The surface covered by this nanobody belonged to a cystatin domain-containing protein from bdelloid rotifers. It ran from a helix across to two loops, one bearing valine, alanine and glycine, the other proline and tryptophan.

The target's sequence was: MSSEKDPAAHKQPEVHKPRMCGGITGLRPVNEDDLQIWDMYKQHLEKKIQDQFKVPTSHKLKPVQVATQVVAGMNYFFKVELPDKKYATARVYHVPWQQDTHGKAEQVAVHAKLSDSPTEDLGHF

The starting nanobody, numbered sequentially along the chain like the target, was: QLQLVESGGGLVQAGGSMRLSCAASRNIPLLYMGWHRQAPGKQRELVAKIAEGGTYYADSVKGRFTISRDNTKNTVYLQMNSLKVEDTAVYYCAAYSIRKGEFYWGQGTQVTVSS

This is the structural model for those sequences.
Amino acid sequence: MSSEKDPAAHKQPEVHKPRMCGGITGLRPVNEDDLQIWDMYKQHLEKKIQDQFKVPTSHKLKPVQVATQVVAGMNYFFKVELPDKKYATARVYHVPWQQDTHGKAEQVAVHAKLSDSPTEDLGHF
Amino acid sequence: QLQLVESGGGLVQAGGSMRLSCAASRNIPLLYMGWHRQAPGKQRELVAKIAEGGTYYADSVKGRFTISRDNTKNTVYLQMNSLKVEDTAVYYCAAYSIRKGEFYWGQGTQVTVSS
């Protein structure tokens, strides 16, 4: 396993069974601190969501809910409002001490599935 | 400016225990506090951290080290049990303020585990 100084947190949580290392919190409305994370990765969050779900670039993407997970860095799972009352889920893996990863596309993942509700929990990804 | 002050390091025999403390000089919102360590000739590595929502431990210390935080004192603690020679390192307190976009390091405290 490549992890001696893995700059990308490419490893998804793999073991779902009895050992839990920081679960994902419940979804809550985004706050100012969450929006600073969103803004840092906004370019890639917007592009990946728009490309994947064919959202017009004229549509203003708005994160409305967030859940977090304490891992080596921090995972942020944003619910993002799309047209027609659909919601995308995007994950940001933020590693504060690895400044060269801040704002990079490698830290952003978008779930394949859309939600019909801003509060639907899609789990880990 | 925020300052992190470590204490509690020193020499300990293998199998022994030691507790590190780190006090933050100001009570500002911190996303997390934690400990990194750097052994001679190696890169600094995350040991443990505590944030709202949980804790994280490196695999090499799980079950032996425990991190806790006293928010009333702006202090984080690292209880280190069953110490091994390979735990010898300089231990750095770390903290992150998302609002300031700043990561803070302490000056480090030496932990030496003798066999």

Nothing here was measured: every structure was computed, and every effect on binding was a prediction drawn from the modeled interface.

We begin in the binder's CDR2 with Y56R, which replaced a tyrosine resting on target V71 and A72. When it was modeled, the complex was destabilized relative to the parent, meaning the best design so far. The mutant could not be placed reliably, so lost ring packing was only a possible cause.

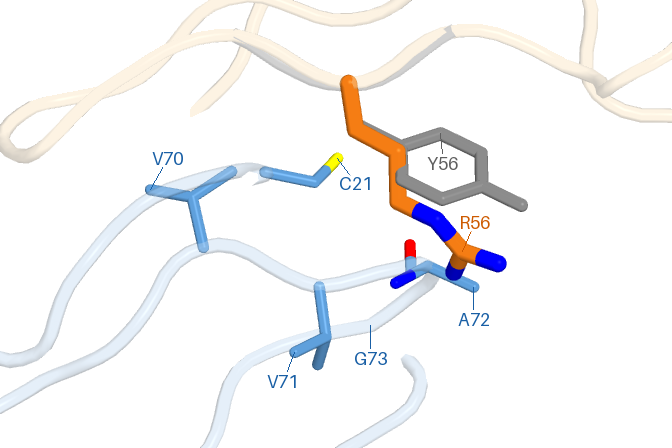
Y56R is laid onto the parent's pose, with the old side chain gray, the new one orange, and target residues including V71 and A72 blue. In every panel, a dashed line is a polar contact in that particular model; some don't hold up in repeat predictions, and the text doesn't count them.

Y56D exchanged that same ring on target V71 and A72 for a short acid. The predicted verdict was detrimental. Again no trustworthy pose emerged, but losses with both charges hinted that the ring itself mattered.

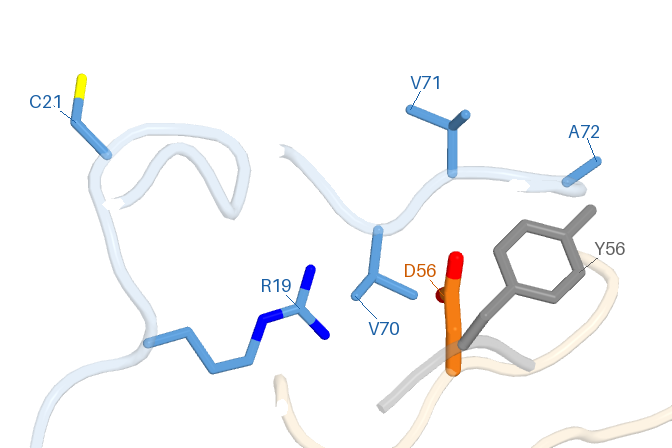
Y56D is shown with target R19, C21, V71 and A72.

G54I added a branched side chain to a CDR2 glycine that only grazed target V70. With it, predicted binding weakened. The binder's placement was uncertain, so contacts offered no explanation, though the loop may have needed glycine's small size or flexibility.

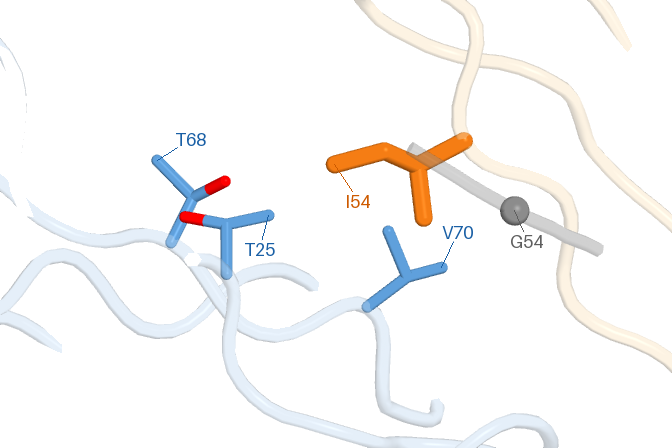
G54I appears beside target T25, T68 and V70.

K49Y changed a CDR2 lysine that hydrogen-bonded to the backbone of target V71, A72 and G73. The swap gave a far stronger predicted binder, which became the parent. The tyrosine kept the bonds to V71 and G73 and packed against target V70 and V71. Elsewhere, binder L31 reached target M74, and binder E52 formed a salt bridge with target R28 while nearing the like-charged D34. This greasy patch probably accepted a ring more readily than a charge.

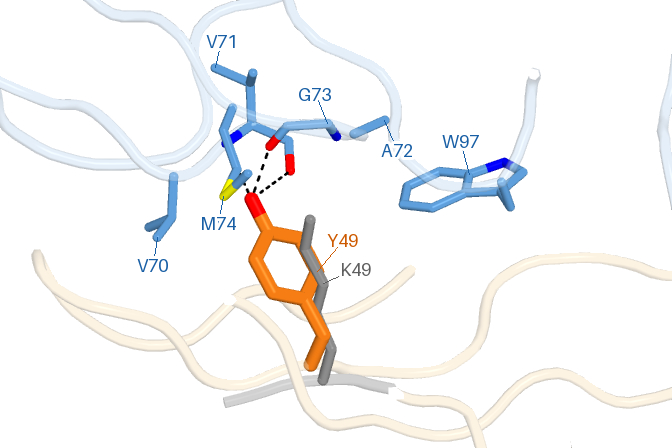
K49Y is drawn with target V70, V71, G73 and M74.

Y56D was then made in the new parent, where the tyrosine lay against target C21, V71 and A72. In the model, this mutant seemed to bind far less strongly. Aspartate hydrogen-bonded to the backbone of A72, but the ring's packing vanished and, among other shifts, binder L46 lost target A72. A polar bond was apparently poor compensation.

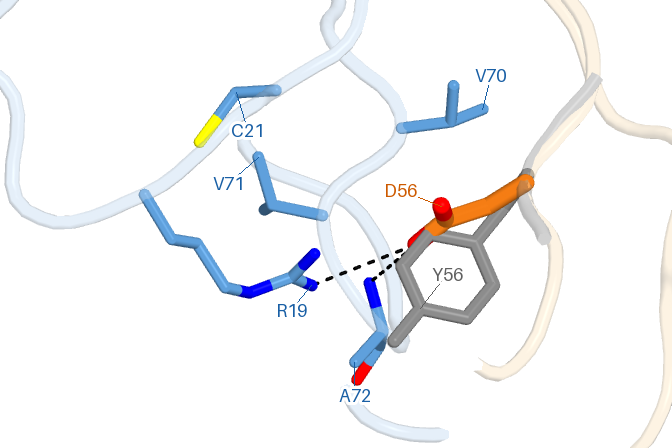
Y56D is seen near target C21, V70, V71 and A72.

Y49M removed the tyrosine that packed on target V70 and V71 and bonded to the nearby backbone. Once modeled, the complex was essentially unaffected, and tyrosine stayed. Methionine touched target V70, G73, M74 and W97 without those hydrogen bonds, suggesting that nonpolar packing could suffice.

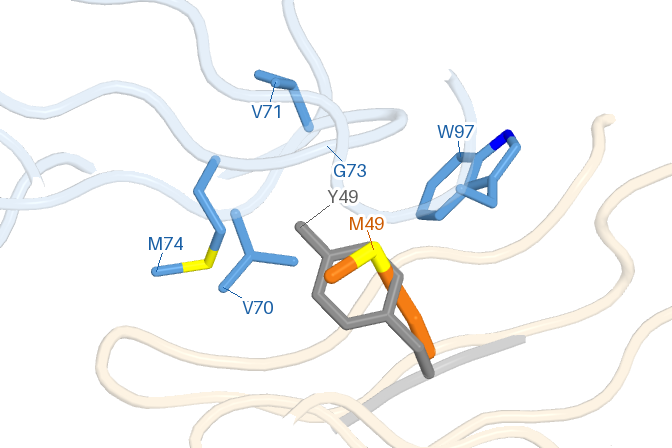
Y49M is shown among target V70, G73, M74 and W97.

Y56K put a flexible, positive side chain where the ring met target C21, V71 and A72. The computed verdict was strongly detrimental. Lysine held only V71, while binder L46 and L31 lost target A72 and M74, respectively. A slender chain probably could not cover what a flat ring had.

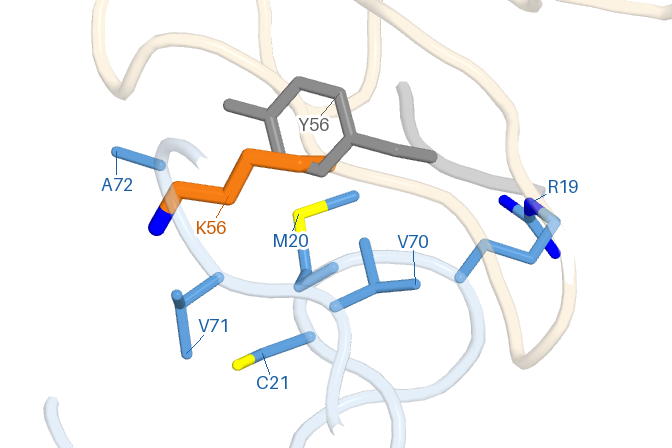
Y56K appears with target R19, C21, V71 and A72.

Over in CDR1, Y32L replaced a tyrosine leaning on target W97. With leucine, modeled binding weakened. The new side chain settled on target P96 instead. Although binder Y49 picked up W97, that apparently did not replace the original aromatic contact.

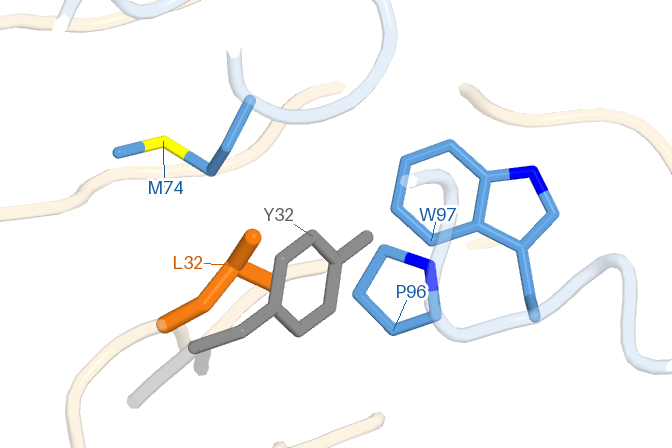
Y32L is drawn beside target M74, P96 and W97.

In CDR3, R99K altered an arginine whose backbone hydrogen-bonded to target Q36. The nanobody ended up with predicted binding much like the parent's, and arginine remained. Lysine made the same bond, as one might expect of a main-chain contact.

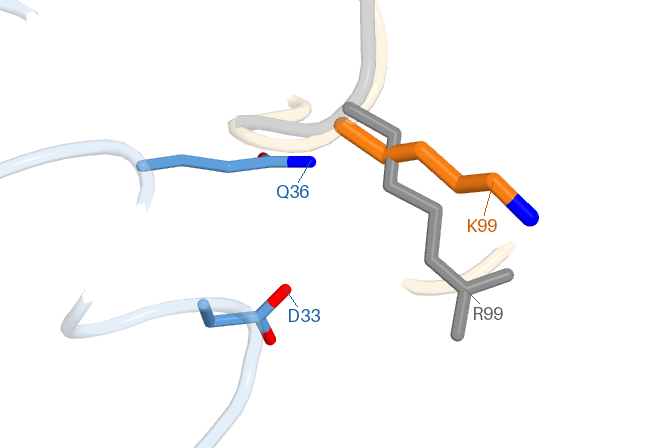
R99K is seen with target D33 and Q36.

Next door, I98V shortened an isoleucine lying on D33, Q36 and I37 of the target helix. The mutant was predicted to bind about as strongly as the parent and was not kept. Valine gave up Q36 but held D33 and I37, so the extra carbon seemed dispensable.

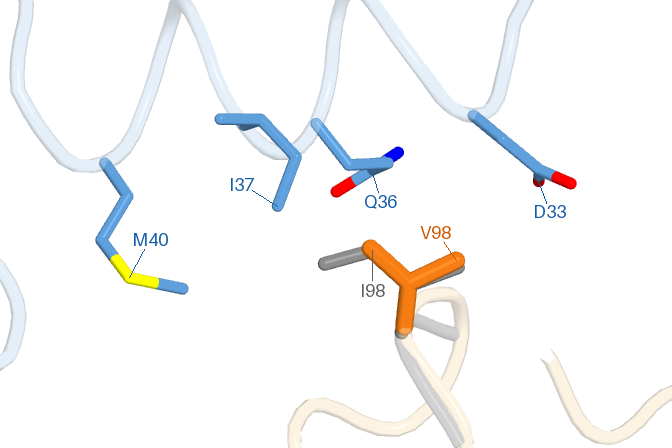
I98V is shown against target D33, Q36, I37 and M40.

Y56N brought a neutral amide to the tyrosine's place on target C21, V71 and A72. When it was modeled, the complex was destabilized. Asparagine touched target V70 and bonded to the backbone of V71, while binder L46 again lost target A72. Charge alone therefore could not explain this position; the missing ring was the likelier common cause.

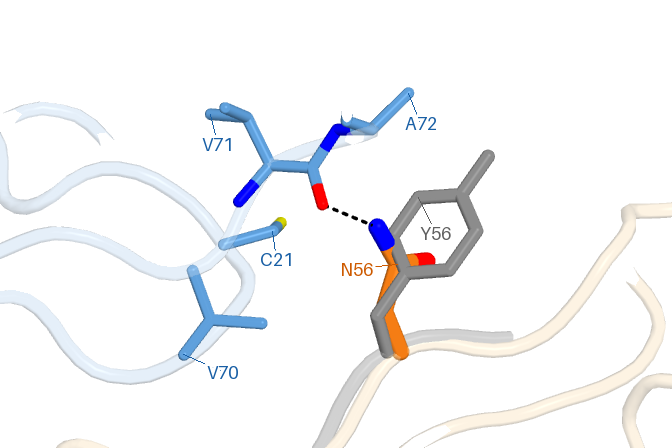
Y56N appears near target C21, V70, V71 and A72.

E52D shortened the CDR2 glutamate that paired with target R28 and sat near target D34. The predicted effect was inconsequential, so glutamate stayed. Aspartate scarcely reached R28, which suggested that the salt bridge added little, perhaps because repulsion from D34 offset it.

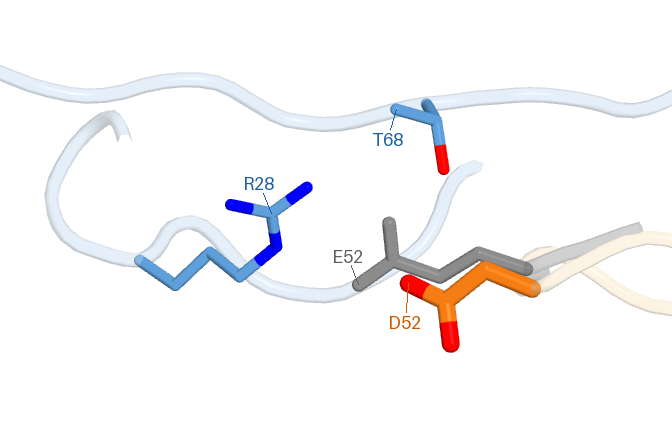
E52D is drawn with target R28 and T68.

Y32V put a small, branched residue in place of the CDR1 ring on target W97. With this mutation, predicted binding fell sharply. Valine merely brushed target M74, and other changes included binder I98 losing target Q36. Taken with leucine's milder loss, this suggested that the position needed reach and a broad face.

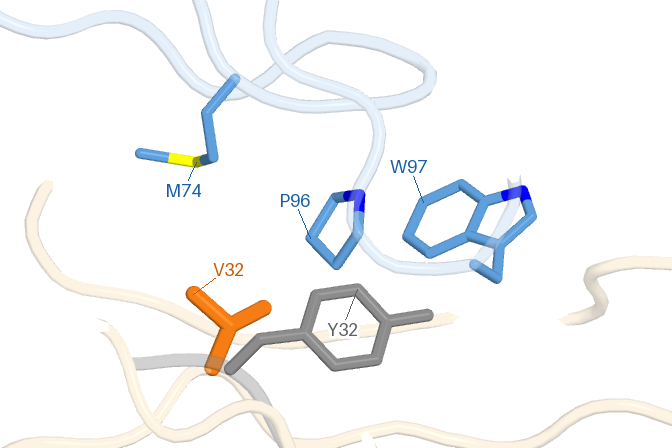
Y32V is seen beside target M74, P96 and W97.

Y96H changed a CDR3 tyrosine that hydrogen-bonded to target H94 and packed against both H94 and P96. Swapping in histidine left a weaker predicted binder. The bond and the proline contact survived, but packing on H94 did not, so the larger ring probably contributed more than a hydrogen bond.

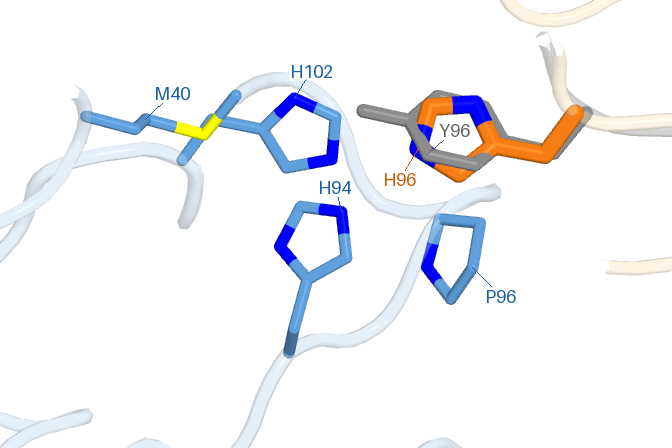
Y96H is shown with target M40, H94, P96 and H102.

L31N placed an amide in CDR1 where leucine had rested on target M74. By prediction, this mutant bound far more strongly than the parent, and it took over that role. Asparagine gave up M74 and hydrogen-bonded to D33 on the target helix. A hydrogen-bond donor likely suited that acidic neighbor better than a hydrocarbon did.

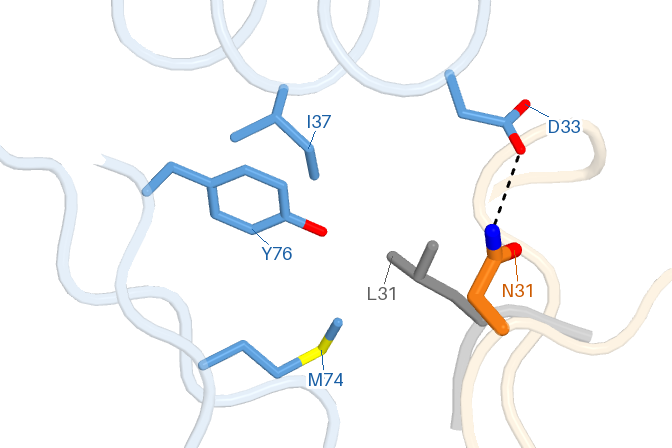
L31N appears among target D33, I37, M74 and Y76.

On that background, Y49L replaced the tyrosine that contacted target V70 and V71 and bonded to the backbone of V71 and G73. The modeled complex was about as stable, and the parent stood. Leucine packed on target V70, G73 and W97, while binder Y32 traded target W97 for M74, P96 and a hydrogen bond to Y76. The new contacts plausibly balanced the lost ones.

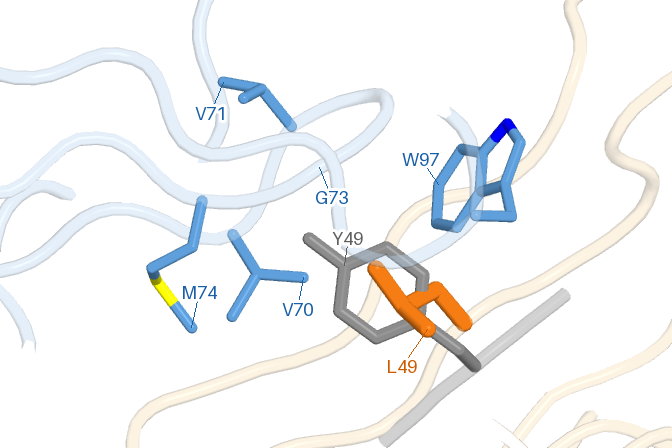
Y49L is drawn near target V70, G73, M74 and W97.

Y49I likewise removed the ring on target V70 and V71, along with its backbone bonds. The computed verdict was neutral, and tyrosine was retained. Isoleucine met target V70, A72 and W97, although binder D59 lost its salt bridge to target R19. Hydrophobic bulk seemed to matter more here than exact shape.

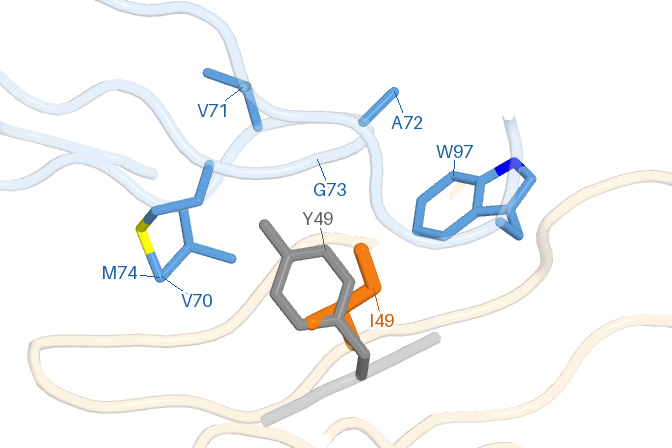
Y49I is seen with target V70, V71, A72 and W97.

The best design overall carried L31N/K49Y and was predicted to bind far better than the start, with a confidently modeled interface. Its sequence was: QLQLVESGGGLVQAGGSMRLSCAASRNIPLNYMGWHRQAPGKQRELVAYIAEGGTYYADSVKGRFTISRDNTKNTVYLQMNSLKVEDTAVYYCAAYSIRKGEFYWGQGTQVTVSS

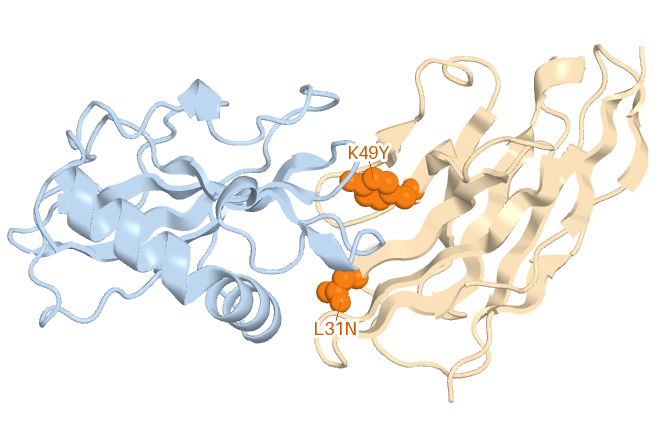
The whole final complex is shown with the target pale blue, the binder pale orange, and the side chains that differ from the start as orange spheres.

So what did this target want from a binder? The predictions favored a sizable hydrophobic side chain at binder position 49, against target V70, with tyrosine, methionine, leucine and isoleucine serving about equally. At binder 31 they favored asparagine, bonding to target D33. They also preferred tyrosine at three binder positions: 56 on target C21, V71 and A72; 32 beside target W97; and 96 on target H94 and P96. Binder H36, L46, F103 and W105 surrounded target W97 too, but were never varied.

Conservative changes at binder 52, 98 and 99 made little predicted difference. What the predictions argued against, on the binder, was lysine at 49, isoleucine in place of G54, charged or small polar residues at 56, and smaller side chains in place of the tyrosines at 32 and 96.